The starting design is a nanobody that meets its target, an archaeal BRCT domain-containing protein, almost entirely through its CDR3 loop.

Target sequence: MVSVGYITIKIKNSKWYFENIRRRSILGTKKFLYVGEIQDPIKGKMEIEVMAKNTIDLKKIVKAYILRLL

Starting nanobody: QVQLVETGGGLVQAGGSLRLSCAASGNISRIVSMGWFRQAPGKQRELVAAIYRNGATEYADSVKGRFTISRDNTKGSVYLQMNSLKPEDTAVYYCAARVPEMPNLIARYWGRGTQVTVSS

Predicted starting complex, target first:
Amino acid sequence: MVSVGYITIKIKNSKWYFENIRRRSILGTKKFLYVGEIQDPIKGKMEIEVMAKNTIDLKKIVKAYILRLL
Amino acid sequence: QVQLVETGGGLVQAGGSLRLSCAASGNISRIVSMGWFRQAPGKQRELVAAIYRNGATEYADSVKGRFTISRDNTKGSVYLQMNSLKPEDTAVYYCAARVPEMPNLIARYWGRGTQVTVSS
Repeated sequence: MVSVGYITIKIKNSKWYFENIRRRSILGTKKFLYVGEIQDPIKGKMEIEVMAKNTIDLKKIVKAYILRLL
Repeated sequence: QVQLVETGGGLVQAGGSLRLSCAASGNISRIVSMGWFRQAPGKQRELVAAIYRNGATEYADSVKGRFTISRDNTKGSVYLQMNSLKPEDTAVYYCAARVPEMPNLIARYWGRGTQVTVSS
């Protein structure tokens, strides 16, 4: 897998972080498998696996997931 | 969410056996796979064994023929039978569960781990 870094997601007055991101290509697709941790200010670290086209798509998917947690 | 609790770790002589248990609680009906990972000091966490909802299993090459993963769907428990233990099996063993939360997103839940020490 290849390191990607981190992304920051703003929701209202709080920031969420998706960190320690690694990715690999998914054969036969134009998508990547991204793996990393969400740092919830209250609940702490949660590990997720995300299938996304690129980091823009990744951010949308992770934001949608965070909104479901609220 | 899902909570996982490992039991069954301990100290054992080389050639001995241990049986690890992982009790899952919470929203366990959505779990698509469970497994055991291990981490020795100074090493990266590695997959040991996994079991999928359809009953399929996977094993690390280093444990094939010695370790067996199994599941008790009645209790929501997963087990790792470890036979012919070697000193290189010494590690903290973690239970993990994978839950699809969205069509393109899987959450991975972890237990706290249980220490397994194999003396020569």

Residues are numbered sequentially along each chain, not by an antibody scheme. The loop runs alongside a target strand, with binder N104, I106 and R108 making backbone hydrogen bonds to target M51, E49 and E47, respectively. Binder E101 and M102 lean on a target helix, while L105 sits between helix and strand. Binder R98, R108 and the framework residue W110 add polar contacts with the strand's glutamates.

Nothing here is measured in a laboratory: every structure and every effect is a computed prediction. Each candidate makes substitutions in the best binder so far, called the reference.

## Candidate 1: N104I

Problem: Binder N104 pairs with the backbone of target M51 and rests against I61. What does N104I do?

Solution: Predicted binding is greatly reduced. Isoleucine keeps both contacts and adds packing against M51, while binder I106 loses its packing against target E49. The contacts hardly explain so large a loss; perhaps asparagine better suits the loop's shape.

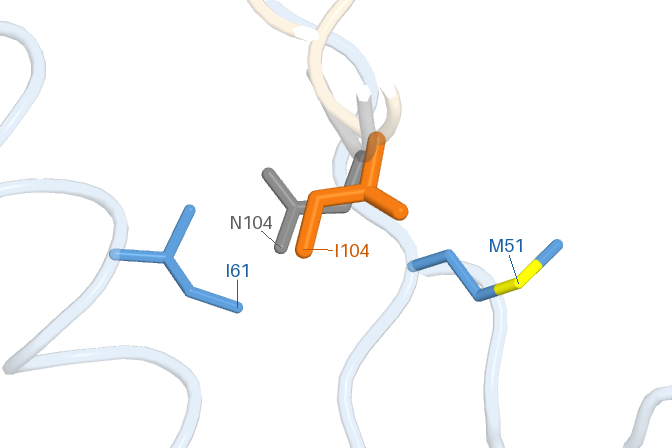
N104I beside target M51 and I61, with the old side chain gray, the new one orange and target residues blue. Each close-up shows one of several predicted models, with close polar atoms joined by dashes; the discussion ignores those that don't recur across predictions.

## Candidate 2: L105Q

Problem: Binder L105 nestles among target I48, V50, I61 and Y65. How does L105Q, similar in size but polar, fare?

Solution: It is predicted to be very harmful, and the binder can no longer be placed reliably. Burying an amide among these hydrophobic side chains is probably costly.

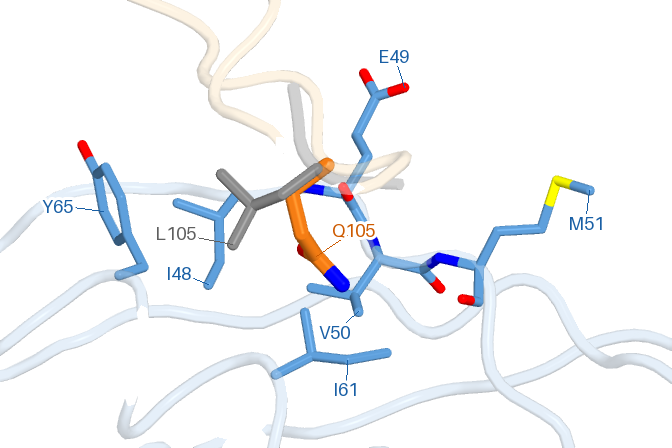
L105Q overlaid on the reference pose, with target I48, E49, V50, M51, I61 and Y65.

## Candidate 3: R108D

Problem: Besides its backbone bond, binder R108 forms salt bridges with target E47 and E49. What follows from R108D?

Solution: A large predicted loss follows, with no dependable bound arrangement. The likely cause is repulsion between the aspartate and the two glutamates.

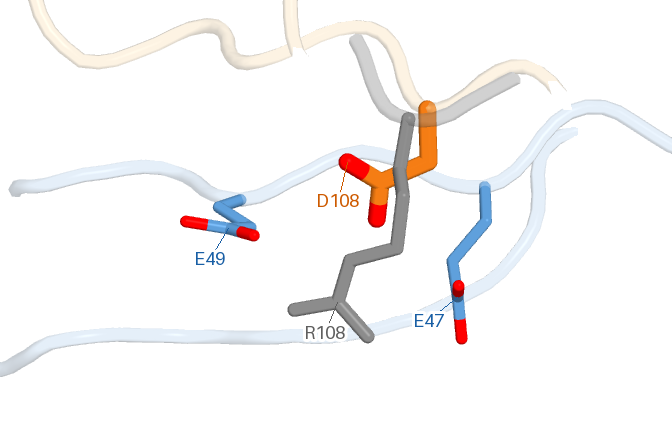
R108D overlaid on the reference pose, near target E47 and E49.

## Candidate 4: I106L

Problem: Binder I106 lies against target E49 and bonds to its backbone. Does I106L make a difference?

Solution: It is computed to be unfavorable. The backbone bond survives, but the packing against E49 goes, and binder L105 loses contact with target I61. The different branching may shift how the loop sits.

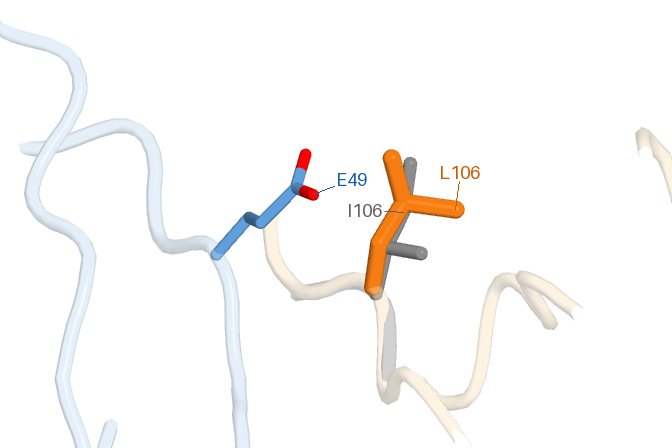
I106L next to target E49.

## Candidate 5: I106Y

Problem: What happens when I106Y puts an aromatic ring in that same spot beside target E49?

Solution: Predicted binding is essentially unchanged, and the reference keeps isoleucine. Like leucine, tyrosine retains the backbone bond without the packing, so that missing contact alone cannot explain leucine's result.

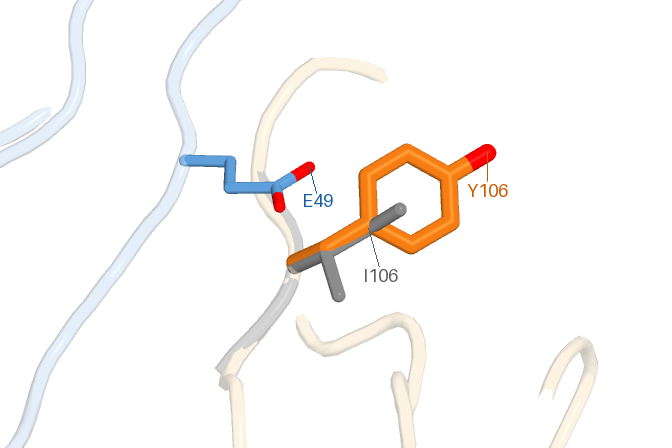
I106Y next to target E49.

## Candidate 6: N54S/M102I

Problem: Binder N54, in CDR2, makes no lasting contact with the target, while M102 lies against target A64, Y65 and R68. What is the effect of N54S/M102I?

Solution: The predicted effect is positive, and this candidate becomes the reference. S54 stays out of contact, I102 touches the same three helix residues, and binder N104 shifts its packing from target I61 to M51. The less flexible isoleucine may sit better on the helix, but neither substitution is tested alone.

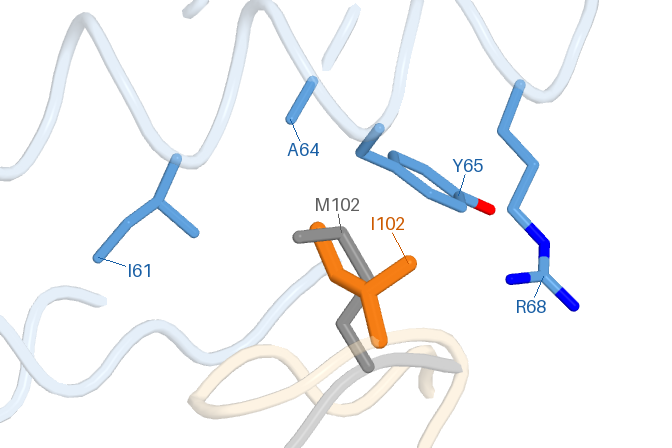
M102I with target I61, A64, Y65 and R68.

## Candidate 7: A107R

Problem: Binder A107 only grazes target E47, I48 and Y65. How does the interface respond to A107R?

Solution: Predicted binding is improved, so R107 is carried forward. It lies against target M46 and I48, while binder R98 and W110 gain packing against target E49 and E47, respectively. The long side chain probably covers surface that alanine cannot reach.

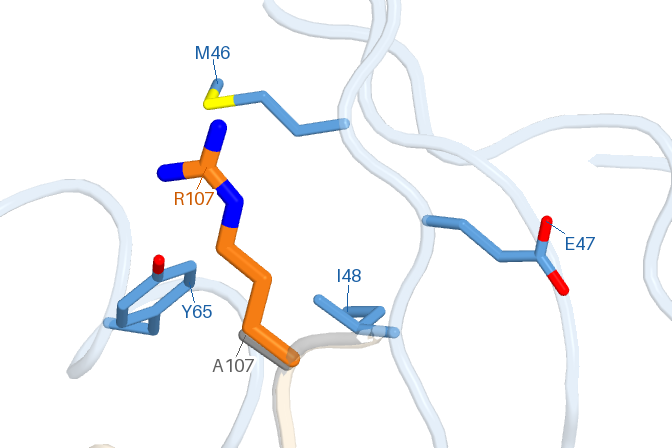
A107R with target M46, E47, I48 and Y65.

## Candidate 8: L105V

Problem: L105V shortens the side chain lodged among target I48, V50, I61 and Y65. What results?

Solution: It is predicted to be harmless, though the reference keeps leucine. Valine loses I61 but holds the other three. Binder E101 gains a hydrogen bond to target Y65, and binder R108 comes near the like-charged target R22. A slightly smaller hydrophobic residue apparently suffices.

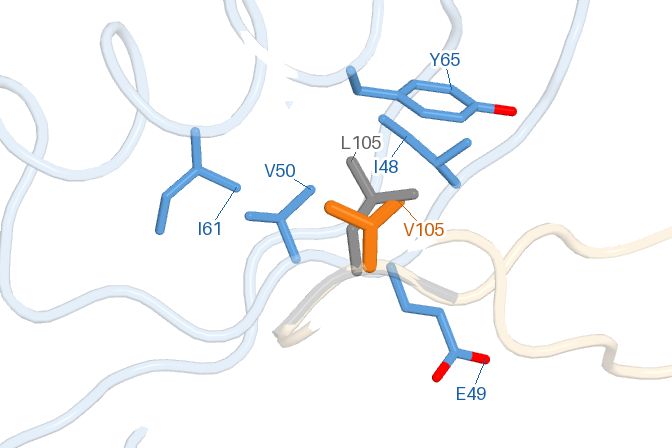
L105V with target I48, E49, V50, I61 and Y65.

## Candidate 9: R107N

Problem: Binder R107 stretches over target M46 and I48. What does R107N bring?

Solution: It brings a predicted loss. Asparagine forms a hydrogen bond to target Y65 but gives up both packing contacts, which seem to be worth more.

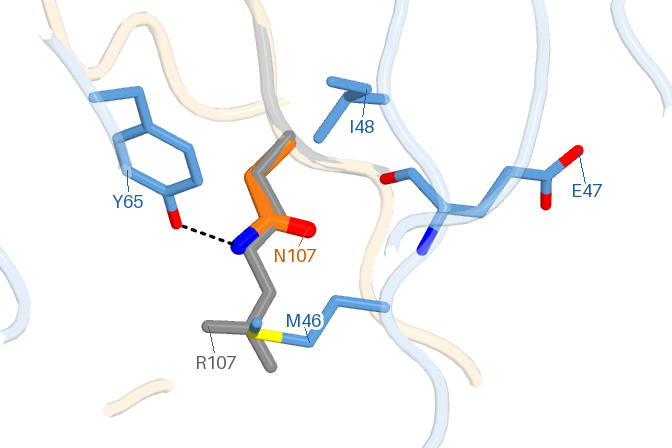
R107N with target M46, E47, I48 and Y65.

## Candidate 10: P100L

Problem: Binder P100 lies in CDR3 without consistently touching the target. How does P100L turn out?

Solution: It is computed to be favorable and joins the reference. Leucine makes no lasting contact either, but binder E101 and R107 gain hydrogen bonds to target Y65. Meanwhile, binder R108 loses its packing and salt bridge with target E47, and binder R98 its packing against target E49. The effect looks indirect: removing proline may let the loop settle differently.

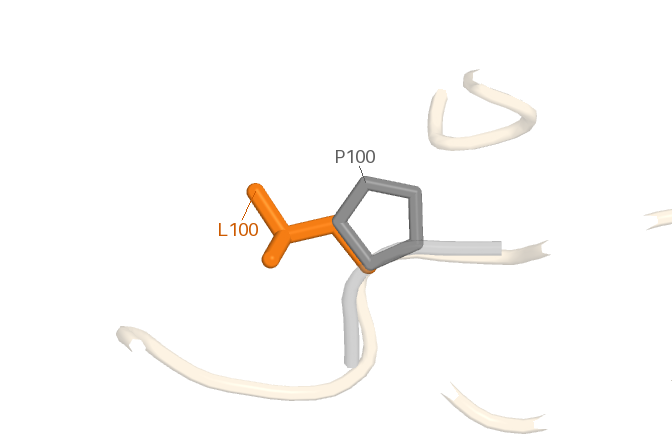
P100L, with no target residue near enough to draw.

## Candidate 11: R107A

Problem: Binder R107 now bonds to target Y65 as well as covering M46 and I48. What does reverting it with R107A do?

Solution: Predicted binding is reduced. Alanine merely brushes target E47, I48 and Y65, and binder E101 also loses its hydrogen bond to Y65. This supports the idea that position 107 needs reach.

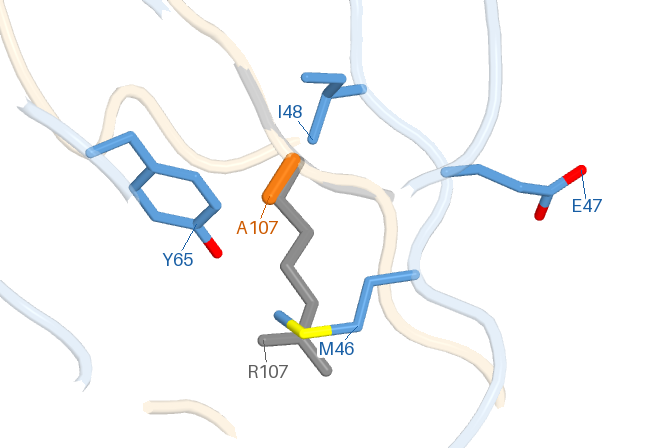
R107A with target M46, E47, I48 and Y65.

## Candidate 12: R98K/Y109M

Problem: Binder R98 forms a salt bridge with target E49, and binder Y109 skims target Y65. How does R98K/Y109M compare?

Solution: The pair is predicted to be harmful. Lysine keeps the salt bridge, and methionine has no stable contact. Binder I106 loses its packing against E49, and binder R107 its bond to Y65. Either original residue might support its neighbors in the loop, but their effects cannot be separated.

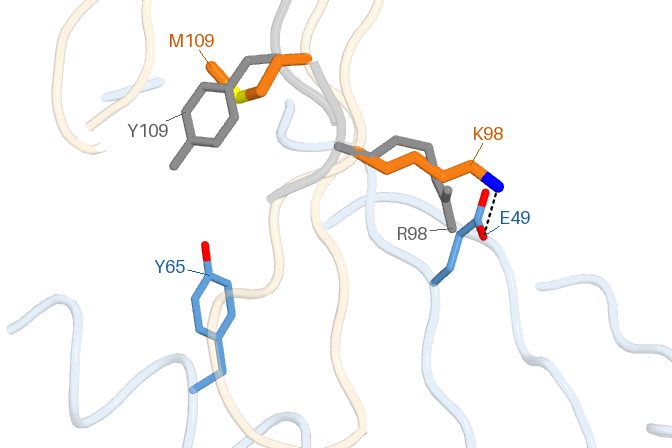
R98K/Y109M with target E49 and Y65.

## Candidate 13: R108F

Problem: Binder R108 has a backbone bond to target E47 and a salt bridge with E49. What comes of R108F?

Solution: The predicted effect is negative. Phenylalanine keeps the backbone bond and lies against both glutamates, but the salt bridge disappears, as does binder I106's packing against E49. Packing seems a poor replacement for positive charge on this acidic patch.

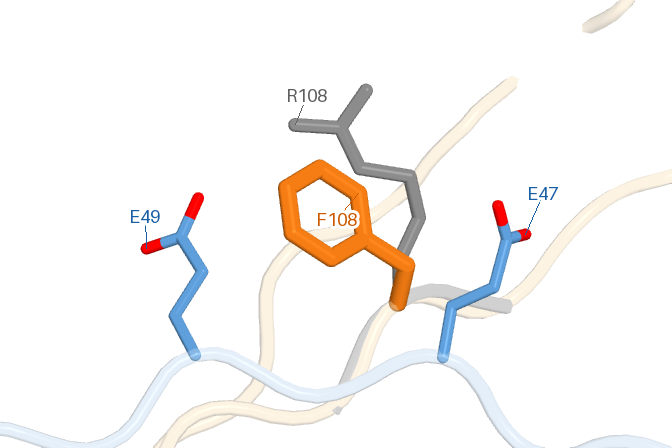
R108F with target E47 and E49.

## Candidate 14: P103Y/L105M

Problem: Binder P103 lightly touches target I61, and binder L105 contacts target I48, V50, I61 and Y65. What does P103Y/L105M do?

Solution: It is computed to be strongly unfavorable. Tyrosine settles against target A64, which binder I102 no longer contacts, while methionine keeps leucine's partners and adds target V62. The ring may displace I102, or methionine may fit poorly; either substitution could be responsible.

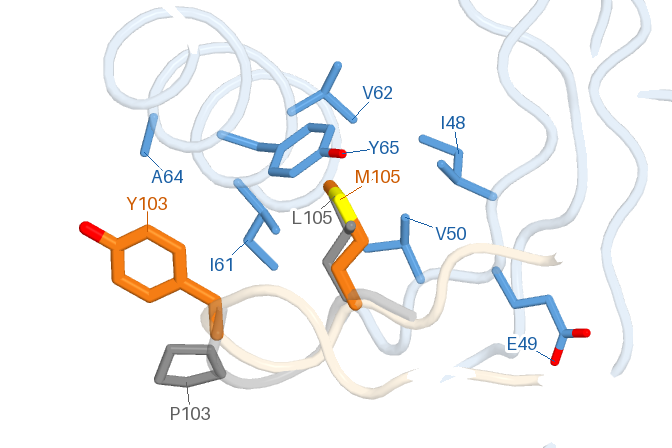
P103Y/L105M with target I48, E49, V50, I61, V62, A64 and Y65.

## Candidate 15: N104L/I106A

Problem: Binder N104 and I106 rest against their backbone partners, target M51 and E49. How does N104L/I106A fare?

Solution: The result is a predicted loss, although both backbone bonds persist. Leucine adds contact with target I61, while alanine gives up packing against E49, which binder R98 picks up. Replacing asparagine may again disturb the loop, though the alanine could also be to blame.

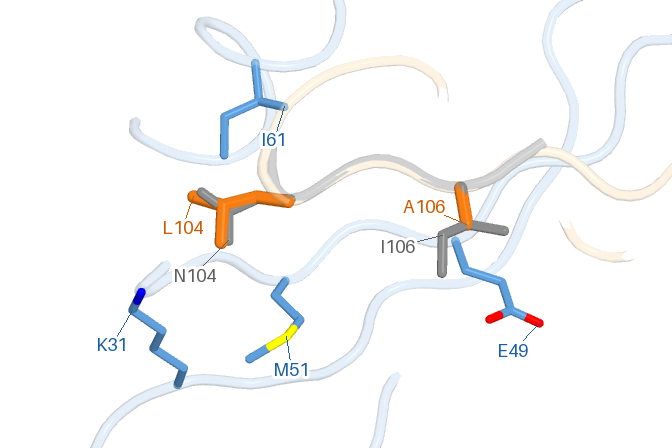
N104L/I106A with target K31, E49, M51 and I61.

## Candidate 16: I102V/L105Y

Problem: Binder I102 touches target A64 and Y65, and binder L105 occupies the pocket between strand and helix. What follows from I102V/L105Y?

Solution: Predicted binding is sharply reduced, and the binder's placement becomes uncertain. Tyrosine is plausibly too bulky for a pocket that accepts leucine and valine, but shortening residue 102 may contribute.

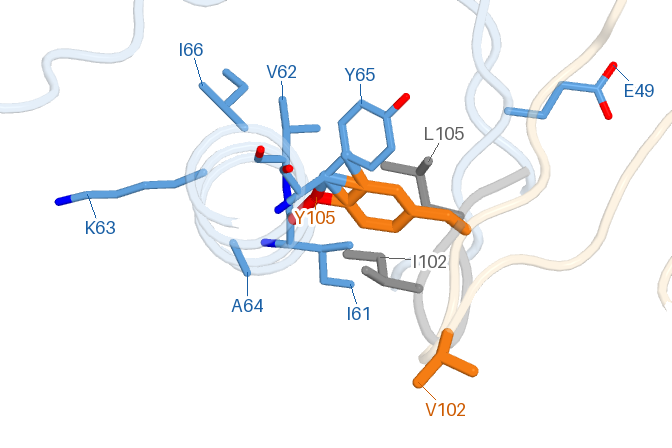
I102V/L105Y with target E49 and residues I61 through I66.

## Candidate 17: L105D/R108Y

Problem: Binder L105 sits among target I48, V50, I61 and Y65, while binder R108 engages target E47 and E49. What is the effect of L105D/R108Y?

Solution: It is predicted to be very harmful, leaving no trustworthy model of the complex. Putting a charge in the hydrophobic pocket and removing a salt bridge probably both hurt, in unknown proportions.

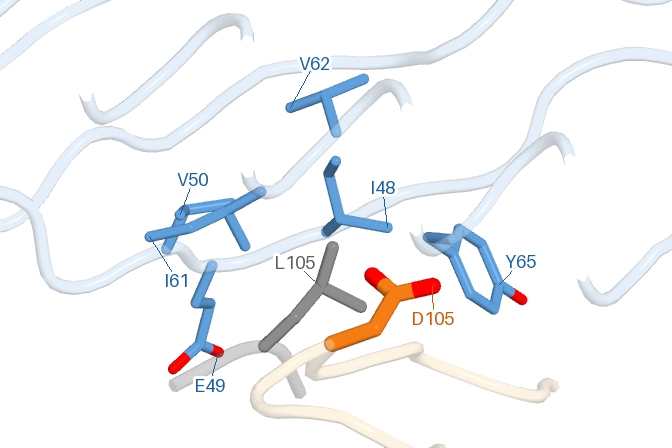
L105D overlaid on the reference pose, with target I48, E49, V50, I61, V62 and Y65.

## What this target wants

The best design is candidate 10, carrying N54S/P100L/M102I/A107R. Its interface is modelled with confidence, and its predicted binding is much improved over the start.

Final nanobody: QVQLVETGGGLVQAGGSLRLSCAASGNISRIVSMGWFRQAPGKQRELVAAIYRSGATEYADSVKGRFTISRDNTKGSVYLQMNSLKPEDTAVYYCAARVLEIPNLIRRYWGRGTQVTVSS

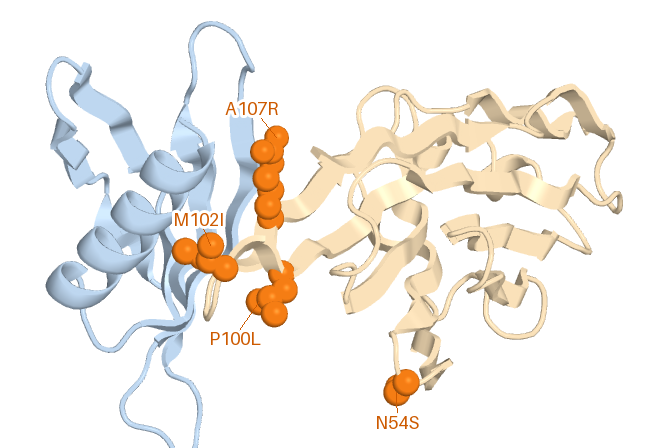
The final complex, with the target pale blue, the binder pale orange and side chains that differ from the start as orange spheres.

The predictions favor a CDR3 that pairs its backbone with the target strand through positions 104, 106 and 108, and places a modest aliphatic side chain, leucine or valine, at 105 between strand and helix. They favor positive charge facing target E49, supplied by binder R98 and R108, and a long side chain at 107, where arginine reaches target M46, I48 and Y65. Binder E101 and I102 cover the helix around target Y65, and binder W110 contacts target E47.

Loop shape appears to matter too. Leucine is preferred over proline at 100 despite making no lasting contact, and asparagine is best kept at 104. Position 106 accepts isoleucine or tyrosine better than leucine, while the evidence for I102 comes only together with S54.

The predictions argue against polar or charged residues at 105, and probably bulky rings there too. They also disfavor short side chains at 107 and loss of the positive charge at 108, above all its reversal. Extra hydrophobic contact alone, as with isoleucine at 104, does not ensure a predicted gain.